# Editing a nanobody against an ArsR family regulator

The target was an ArsR family transcriptional regulator from Corynebacterium renale.

Target sequence: MPYSSRGDSVSPASVLLSAISSPLRMQLIFLLADGNRTVGEMVQAVAKSQPLVSQNLKILKETGVVTCTRQGRAMIYHLNKTSVLDLIALAHKIAVEESPSLEDF

Starting nanobody, numbered sequentially along the chain: DVQLVESGGGVVQPGGSLRLSCVASGYDLINLQTGWYRQAPGKEREKVAHIFPFFFTEYADSAKGRFTISRDESKNTVYLQMNSLRPEDTAAYYCRATHVSLKEEYWGQGTLVTVSS

All structures and binding effects here are model predictions, and experiments might show otherwise.

Round 1. N31G/F54G/F56S/R96T was predicted to be harmful, and gave no reliable pose. In the starting design, CDR2 residue F54 had packed against target F30, I88 and H92, and its neighbor F56 against target Q27 and L31. Binder N31 and R96 had only grazed the target. Removing two aromatic rings from a largely nonpolar surface was a plausible cause, although the four edits could not be judged separately.

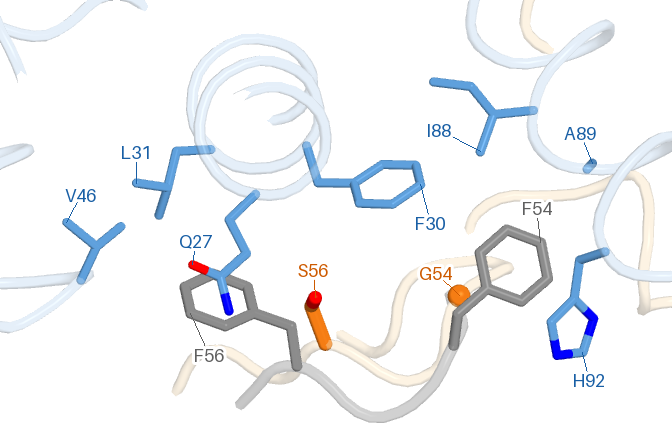
F54G and F56S near target Q27, F30, L31, I88 and H92, with old side chains gray, new ones orange and target residues blue. Dashes in these pictures mark polar contacts in a single prediction; only those that persist from model to model count as bonds in the text.

Round 2. I30L/H50N/F52W/S101L also proved harmful in the prediction. Binder I30 had rested on target H92, H50 had hydrogen-bonded to target D34, and F52 had covered target F30, L31 and D34. In CDR3, S101 had hydrogen-bonded to target D86 and the backbone of T82, which a leucine side chain cannot do. With no dependable pose, the responsible edit remained unknown, and the starting design stayed the incumbent.

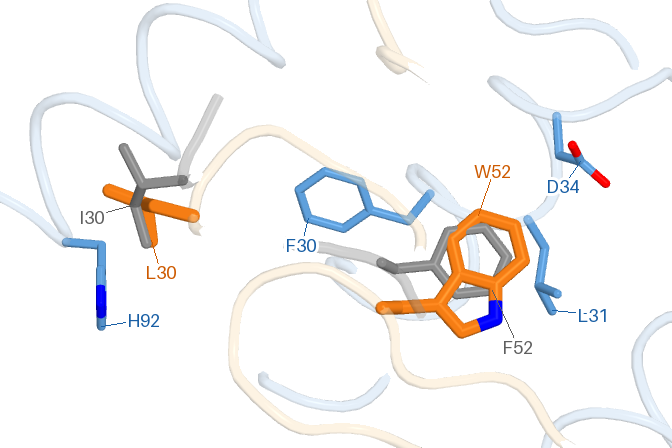
F52W and I30L beside target F30, L31, D34 and H92.

Round 3. S101D alone was predicted to be harmless, with no real gain, and was not kept. The serine's two hydrogen bonds gave way to a carboxylate close to the like charge of target D86. Binder F54 exchanged target H92 for M26, and V100 lost its contact with target A33. These contacts did not explain why an apparent repulsion cost so little.

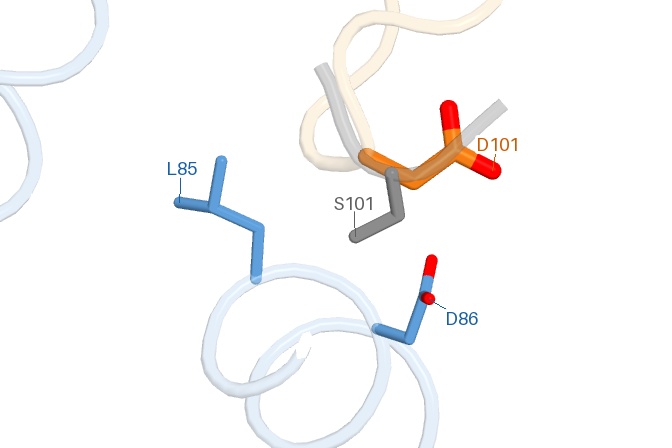
S101D near target L85 and D86, with the old binder laid onto the new pose.

Round 4. H50N, in CDR2, was predicted to be helpful and became the incumbent. The histidine had both packed against target D34 and hydrogen-bonded to it, whereas the asparagine kept only the hydrogen bond. Binder Q33, in CDR1, now also packed and hydrogen-bonded there. The smaller amide may have left room for a second donor to reach the carboxylate.

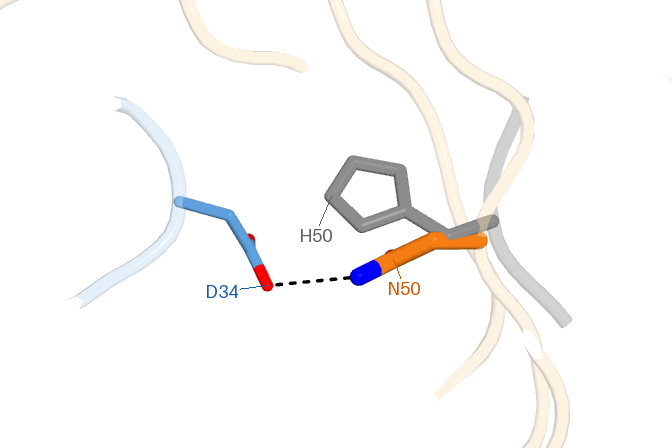
H50N next to target D34.

Round 5. Q33S/N50H/F52H/P53L came out harmful in the model. The short serine at binder position 33 made no lasting contact, and the restored H50 touched target D34 without hydrogen-bonding to it. Binder H52 gained a hydrogen bond to the backbone of target F30 but lost the phenylalanine's contact with L31, while L53 met target F30 as the proline had. The loss of both hydrogen bonds to target D34 offered one possible explanation.

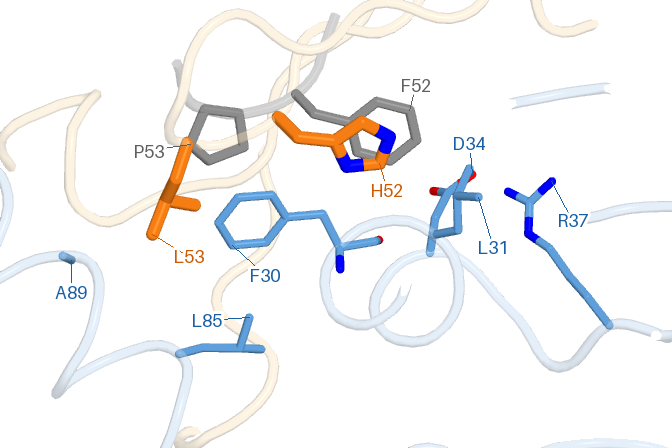
F52H and P53L among target F30, L31, D34 and R37.

Round 6. For E58Y the predicted effect was harmful, and no trustworthy pose emerged. At the end of CDR2, the glutamate had formed a salt bridge with target R37 while lying near the like-charged D34. Tyrosine removed the charge behind both interactions. The result suggested that the attraction was worth more than the repulsion cost, or that the ring was too large for the site.

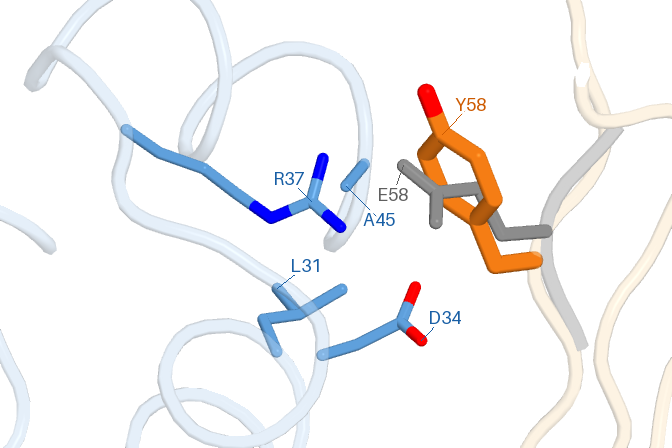
E58Y near target L31, D34, R37 and A45.

Round 7. Q33H/F52K/F56L/E58M was predicted to be very harmful, leaving the binding mode uncertain. In the incumbent, F52 and F56 had together covered target Q27, F30, L31, D34, A45 and V46. Binder Q33 had hydrogen-bonded to target D34, and E58 had paired with target R37. Two rings and an ion pair were removed at once, so no single edit could be blamed.

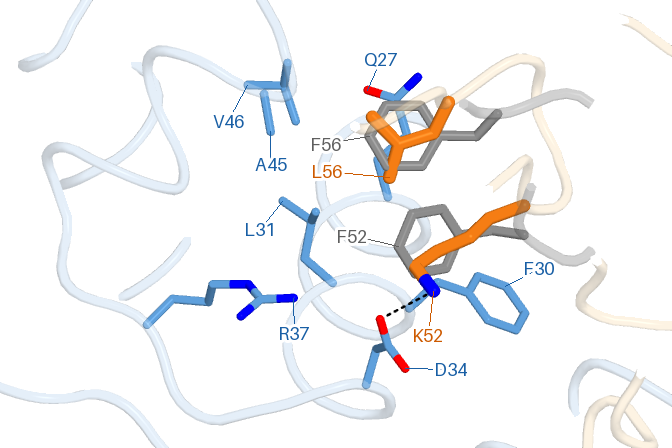
F56L and F52K against target Q27, F30, L31, D34 and V46.

Round 8. On its own, S101L was harmful by prediction, and the complex could not be placed with confidence. The serine hydroxyl had been hydrogen-bonded to target D86. Since aspartate had been tolerated in round 3, that bond alone was unlikely to account for the result. More probably, this position accepted small polar groups but not a larger hydrocarbon beside the target's carboxylate.

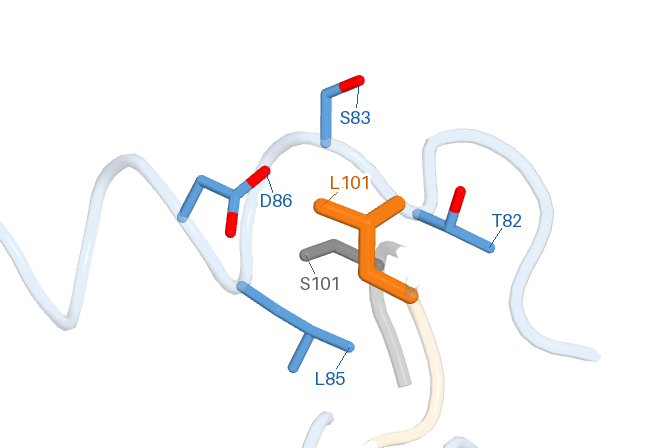
S101L near target T82, S83, L85 and D86.

Round 9. F54K was predicted to be harmful, again without a credible pose. The phenylalanine had lain against target F30, I88 and H92. Lysine offered no flat face for such packing, and its charge would probably have been costly to bury among those side chains.

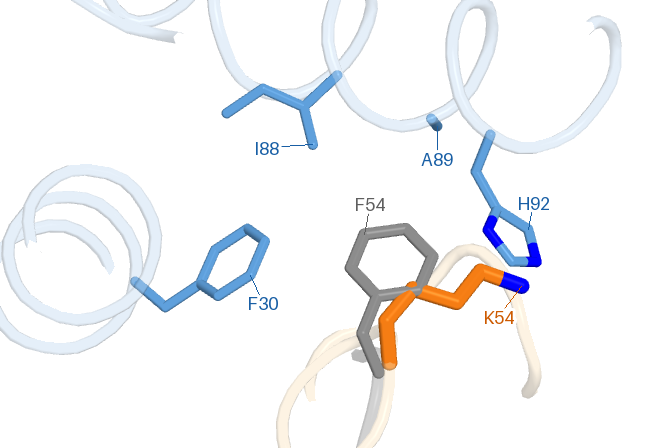
F54K beside target F30, I88, A89 and H92.

Round 10. P53M was predicted to be very helpful and was carried forward with H50N. The proline in CDR2 had touched only target F30, but methionine also reached I88 and A89. Nearby, binder I30 gained a contact with target H92, F54 with M26, and F56 with F30. The long, flexible, nonpolar side chain appeared to fill space that proline had left open, and freeing the backbone may have helped its neighbors settle.

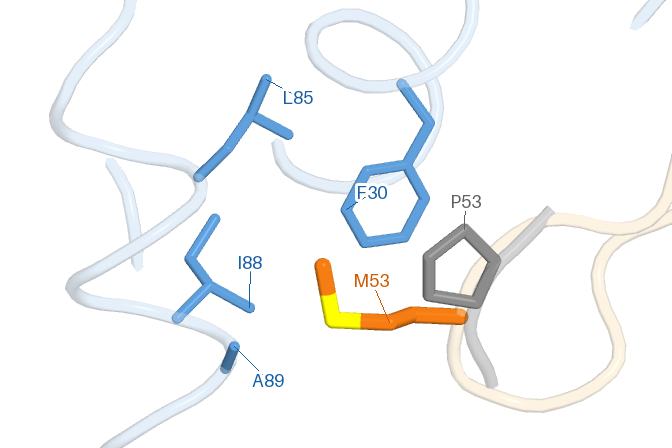
P53M among target F30, L85, I88 and A89.

Round 11. The model found F52L/R96G/V100K/S101F very harmful and produced no reliable arrangement. In the incumbent's CDR3, R96 had formed a salt bridge with target D34, V100 had packed on target A33, T82 and L85, and S101 had hydrogen-bonded to target D86. The edits removed the arginine's charge, put a new charge at a mostly nonpolar contact and replaced the hydroxyl with a bulky ring, besides shrinking binder F52. Any of these could have contributed.

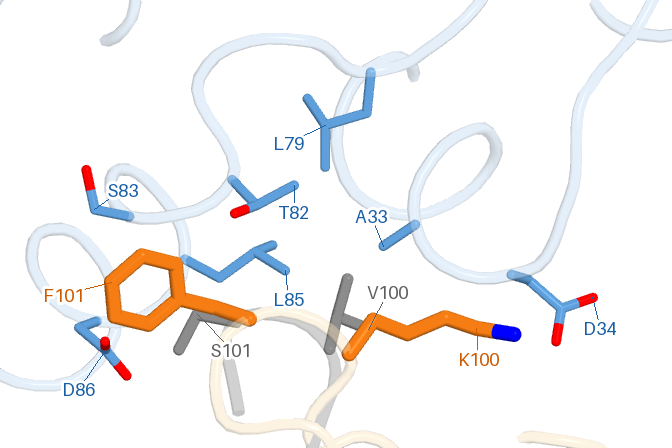
S101F and V100K near target A33, T82, L85 and D86.

Round 12. I30T/Q33V/F52R/V100D was likewise predicted to be very harmful, with the pose unresolved. Binder I30 had packed on target H92, while Q33 had by now been making only glancing contacts. Charges replaced both F52, which had lain over target F30 and L31, and V100, which had met target A33 and L85. The cost of shielding those charges from water was a likely, though unisolated, cause.

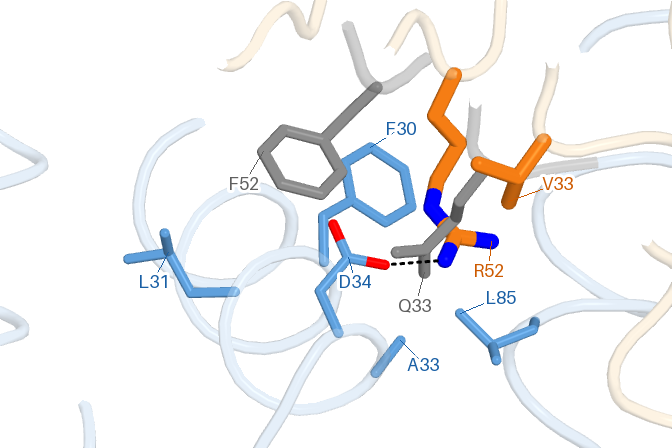
F52R and Q33V near target F30, L31, A33, D34 and L85.

Round 13. N31Y/F52Y/F55D/H99R was very helpful in the prediction, and all four edits entered the incumbent. In CDR1, N31 had only brushed target A89, whereas Y31 packed on it and hydrogen-bonded to target H92. Binder Y52 kept the phenylalanine's contacts with target F30, L31 and D34 and added a hydrogen bond to R37. Neither D55 nor R99 of the binder held a steady contact. Elsewhere, binder E58 gained target A45, and I30 left target H92. The tyrosines, each combining packing with a polar bond, were the likeliest contributors, but neither was tested alone.

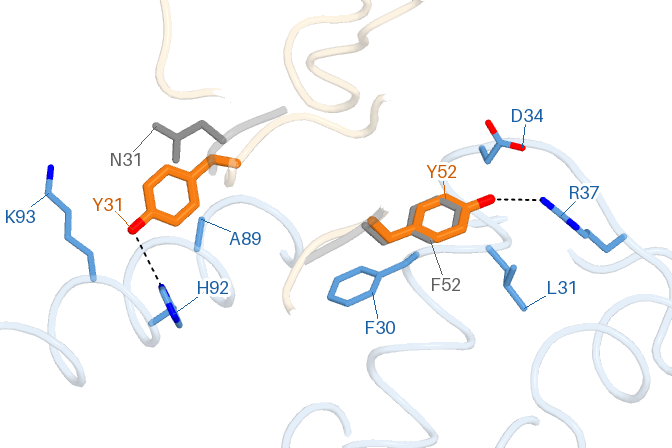
F52Y and N31Y with target F30, L31, D34, R37, A89 and H92.

Round 14. Q33W/N50H/M53L/F54P was predicted to be very harmful. Binder W33 packed on target F30 and L85 in place of the glutamine's hydrogen bond to the F30 backbone, and H50 still bonded to target D34. Binder L53 kept target F30 and gained H92 but lost I88 and A89, while P54 retained only target H92. Both tyrosines from round 13 lost their hydrogen bonds, and Y52 also left target L31. New contacts from binder I30 and E73 around target H92 apparently did not make up for the thinner central packing.

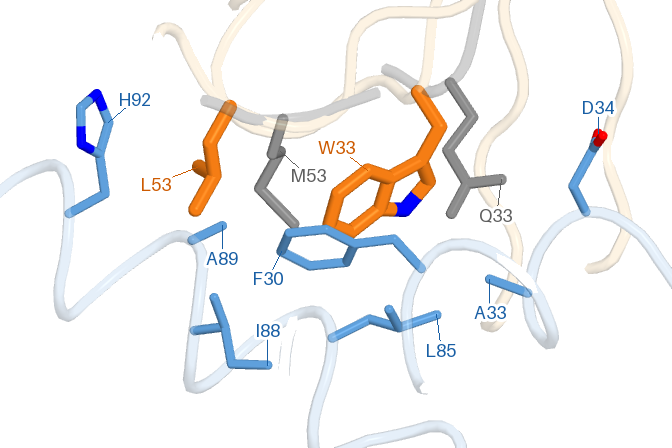
M53L and Q33W near target F30, L85, I88, A89 and H92.

Round 15. V100M made little predicted difference: it was harmless and was not adopted. The valine in CDR3 had touched target A33, T82 and L85, whereas methionine touched only L85, and binder F56 lost target F30. Extra length thus brought no extra packing here, unlike at binder position 53.

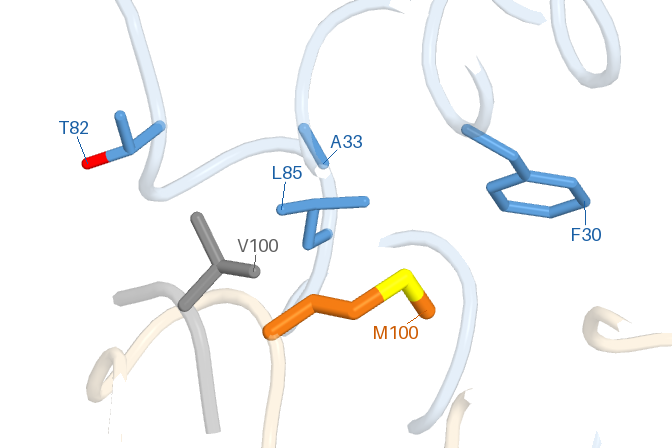
V100M beside target F30, A33, T82 and L85.

Round 16. V100T, too, was predicted to be harmless, and the incumbent stood. Threonine, branched like valine and similar in size, kept target A33 and L85 but lost T82. All three uncharged side chains at this position touched target L85, which suggested a forgiving site with modest packing needs.

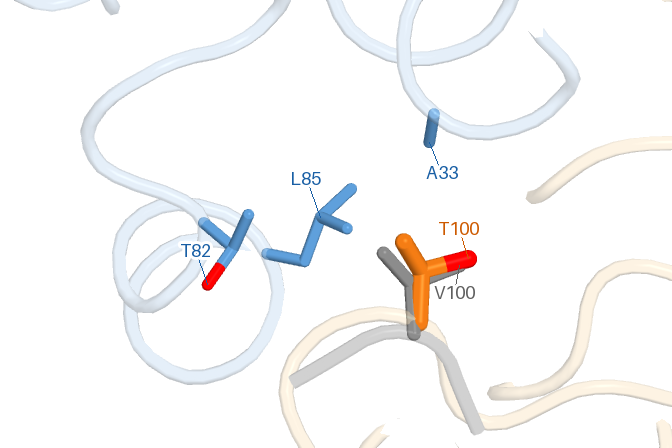
V100T near target A33, T82 and L85.

Round 17. F56H was predicted to be very harmful. The phenylalanine had spanned target Q27, F30, L31 and V46, but histidine kept only the first two. Binder M53 slipped from target I88 to L85, and E58 lost target A45. A new hydrogen bond from binder Y52 to target D34 did not compensate. The smaller, more polar ring seemed a poor partner for the target's leucine and valine.

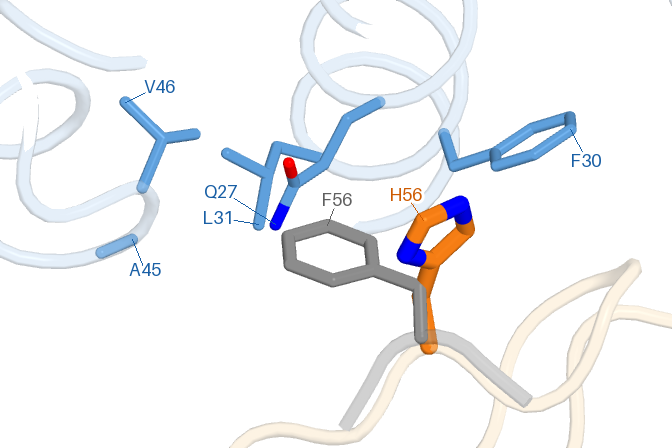
F56H among target Q27, F30, L31, A45 and V46.

The best design was the incumbent from round 13, which carried N31Y/H50N/F52Y/P53M/F55D/H99R. It had a confidently modelled interface and was predicted to be far better than the start.

Final sequence: DVQLVESGGGVVQPGGSLRLSCVASGYDLIYLQTGWYRQAPGKEREKVANIYMFDFTEYADSAKGRFTISRDESKNTVYLQMNSLRPEDTAAYYCRATRVSLKEEYWGQGTLVTVSS

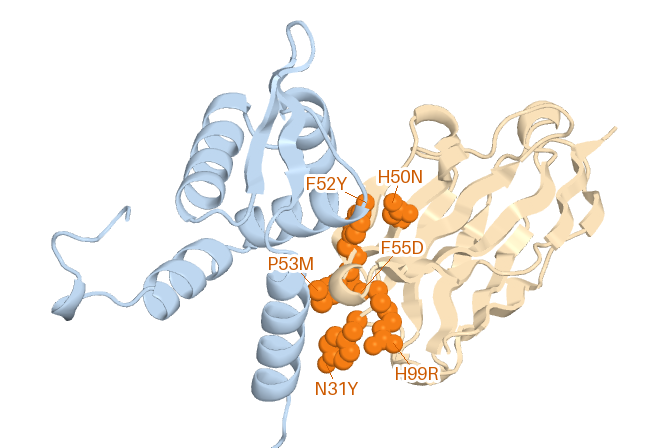
The final complex, with the target pale blue, the binder pale orange and the side chains that differ from the start as orange spheres.

The predictions favored broad nonpolar coverage of target F30 and its surroundings, supplied by CDR2. That meant a ring at binder position 52, methionine at 53 reaching target I88 and A89, and phenylalanines at 54 and 56, the first toward target M26, I88 and H92 and the second toward L31 and V46. Polar partners surrounded this core: binder N50, K47 and R96 met target D34, and E58 paired with target R37. Tyrosines at binder positions 31 and 52, favored as part of a group of edits, added hydrogen bonds to target H92 and R37. In CDR3, position 100 accepted several uncharged side chains, while 101 suited a small polar one. The changes to avoid, by these predictions, were a charged or smaller polar residue in place of binder F54 or F56, a bulky neutral residue in place of E58, and a large nonpolar group beside target D86.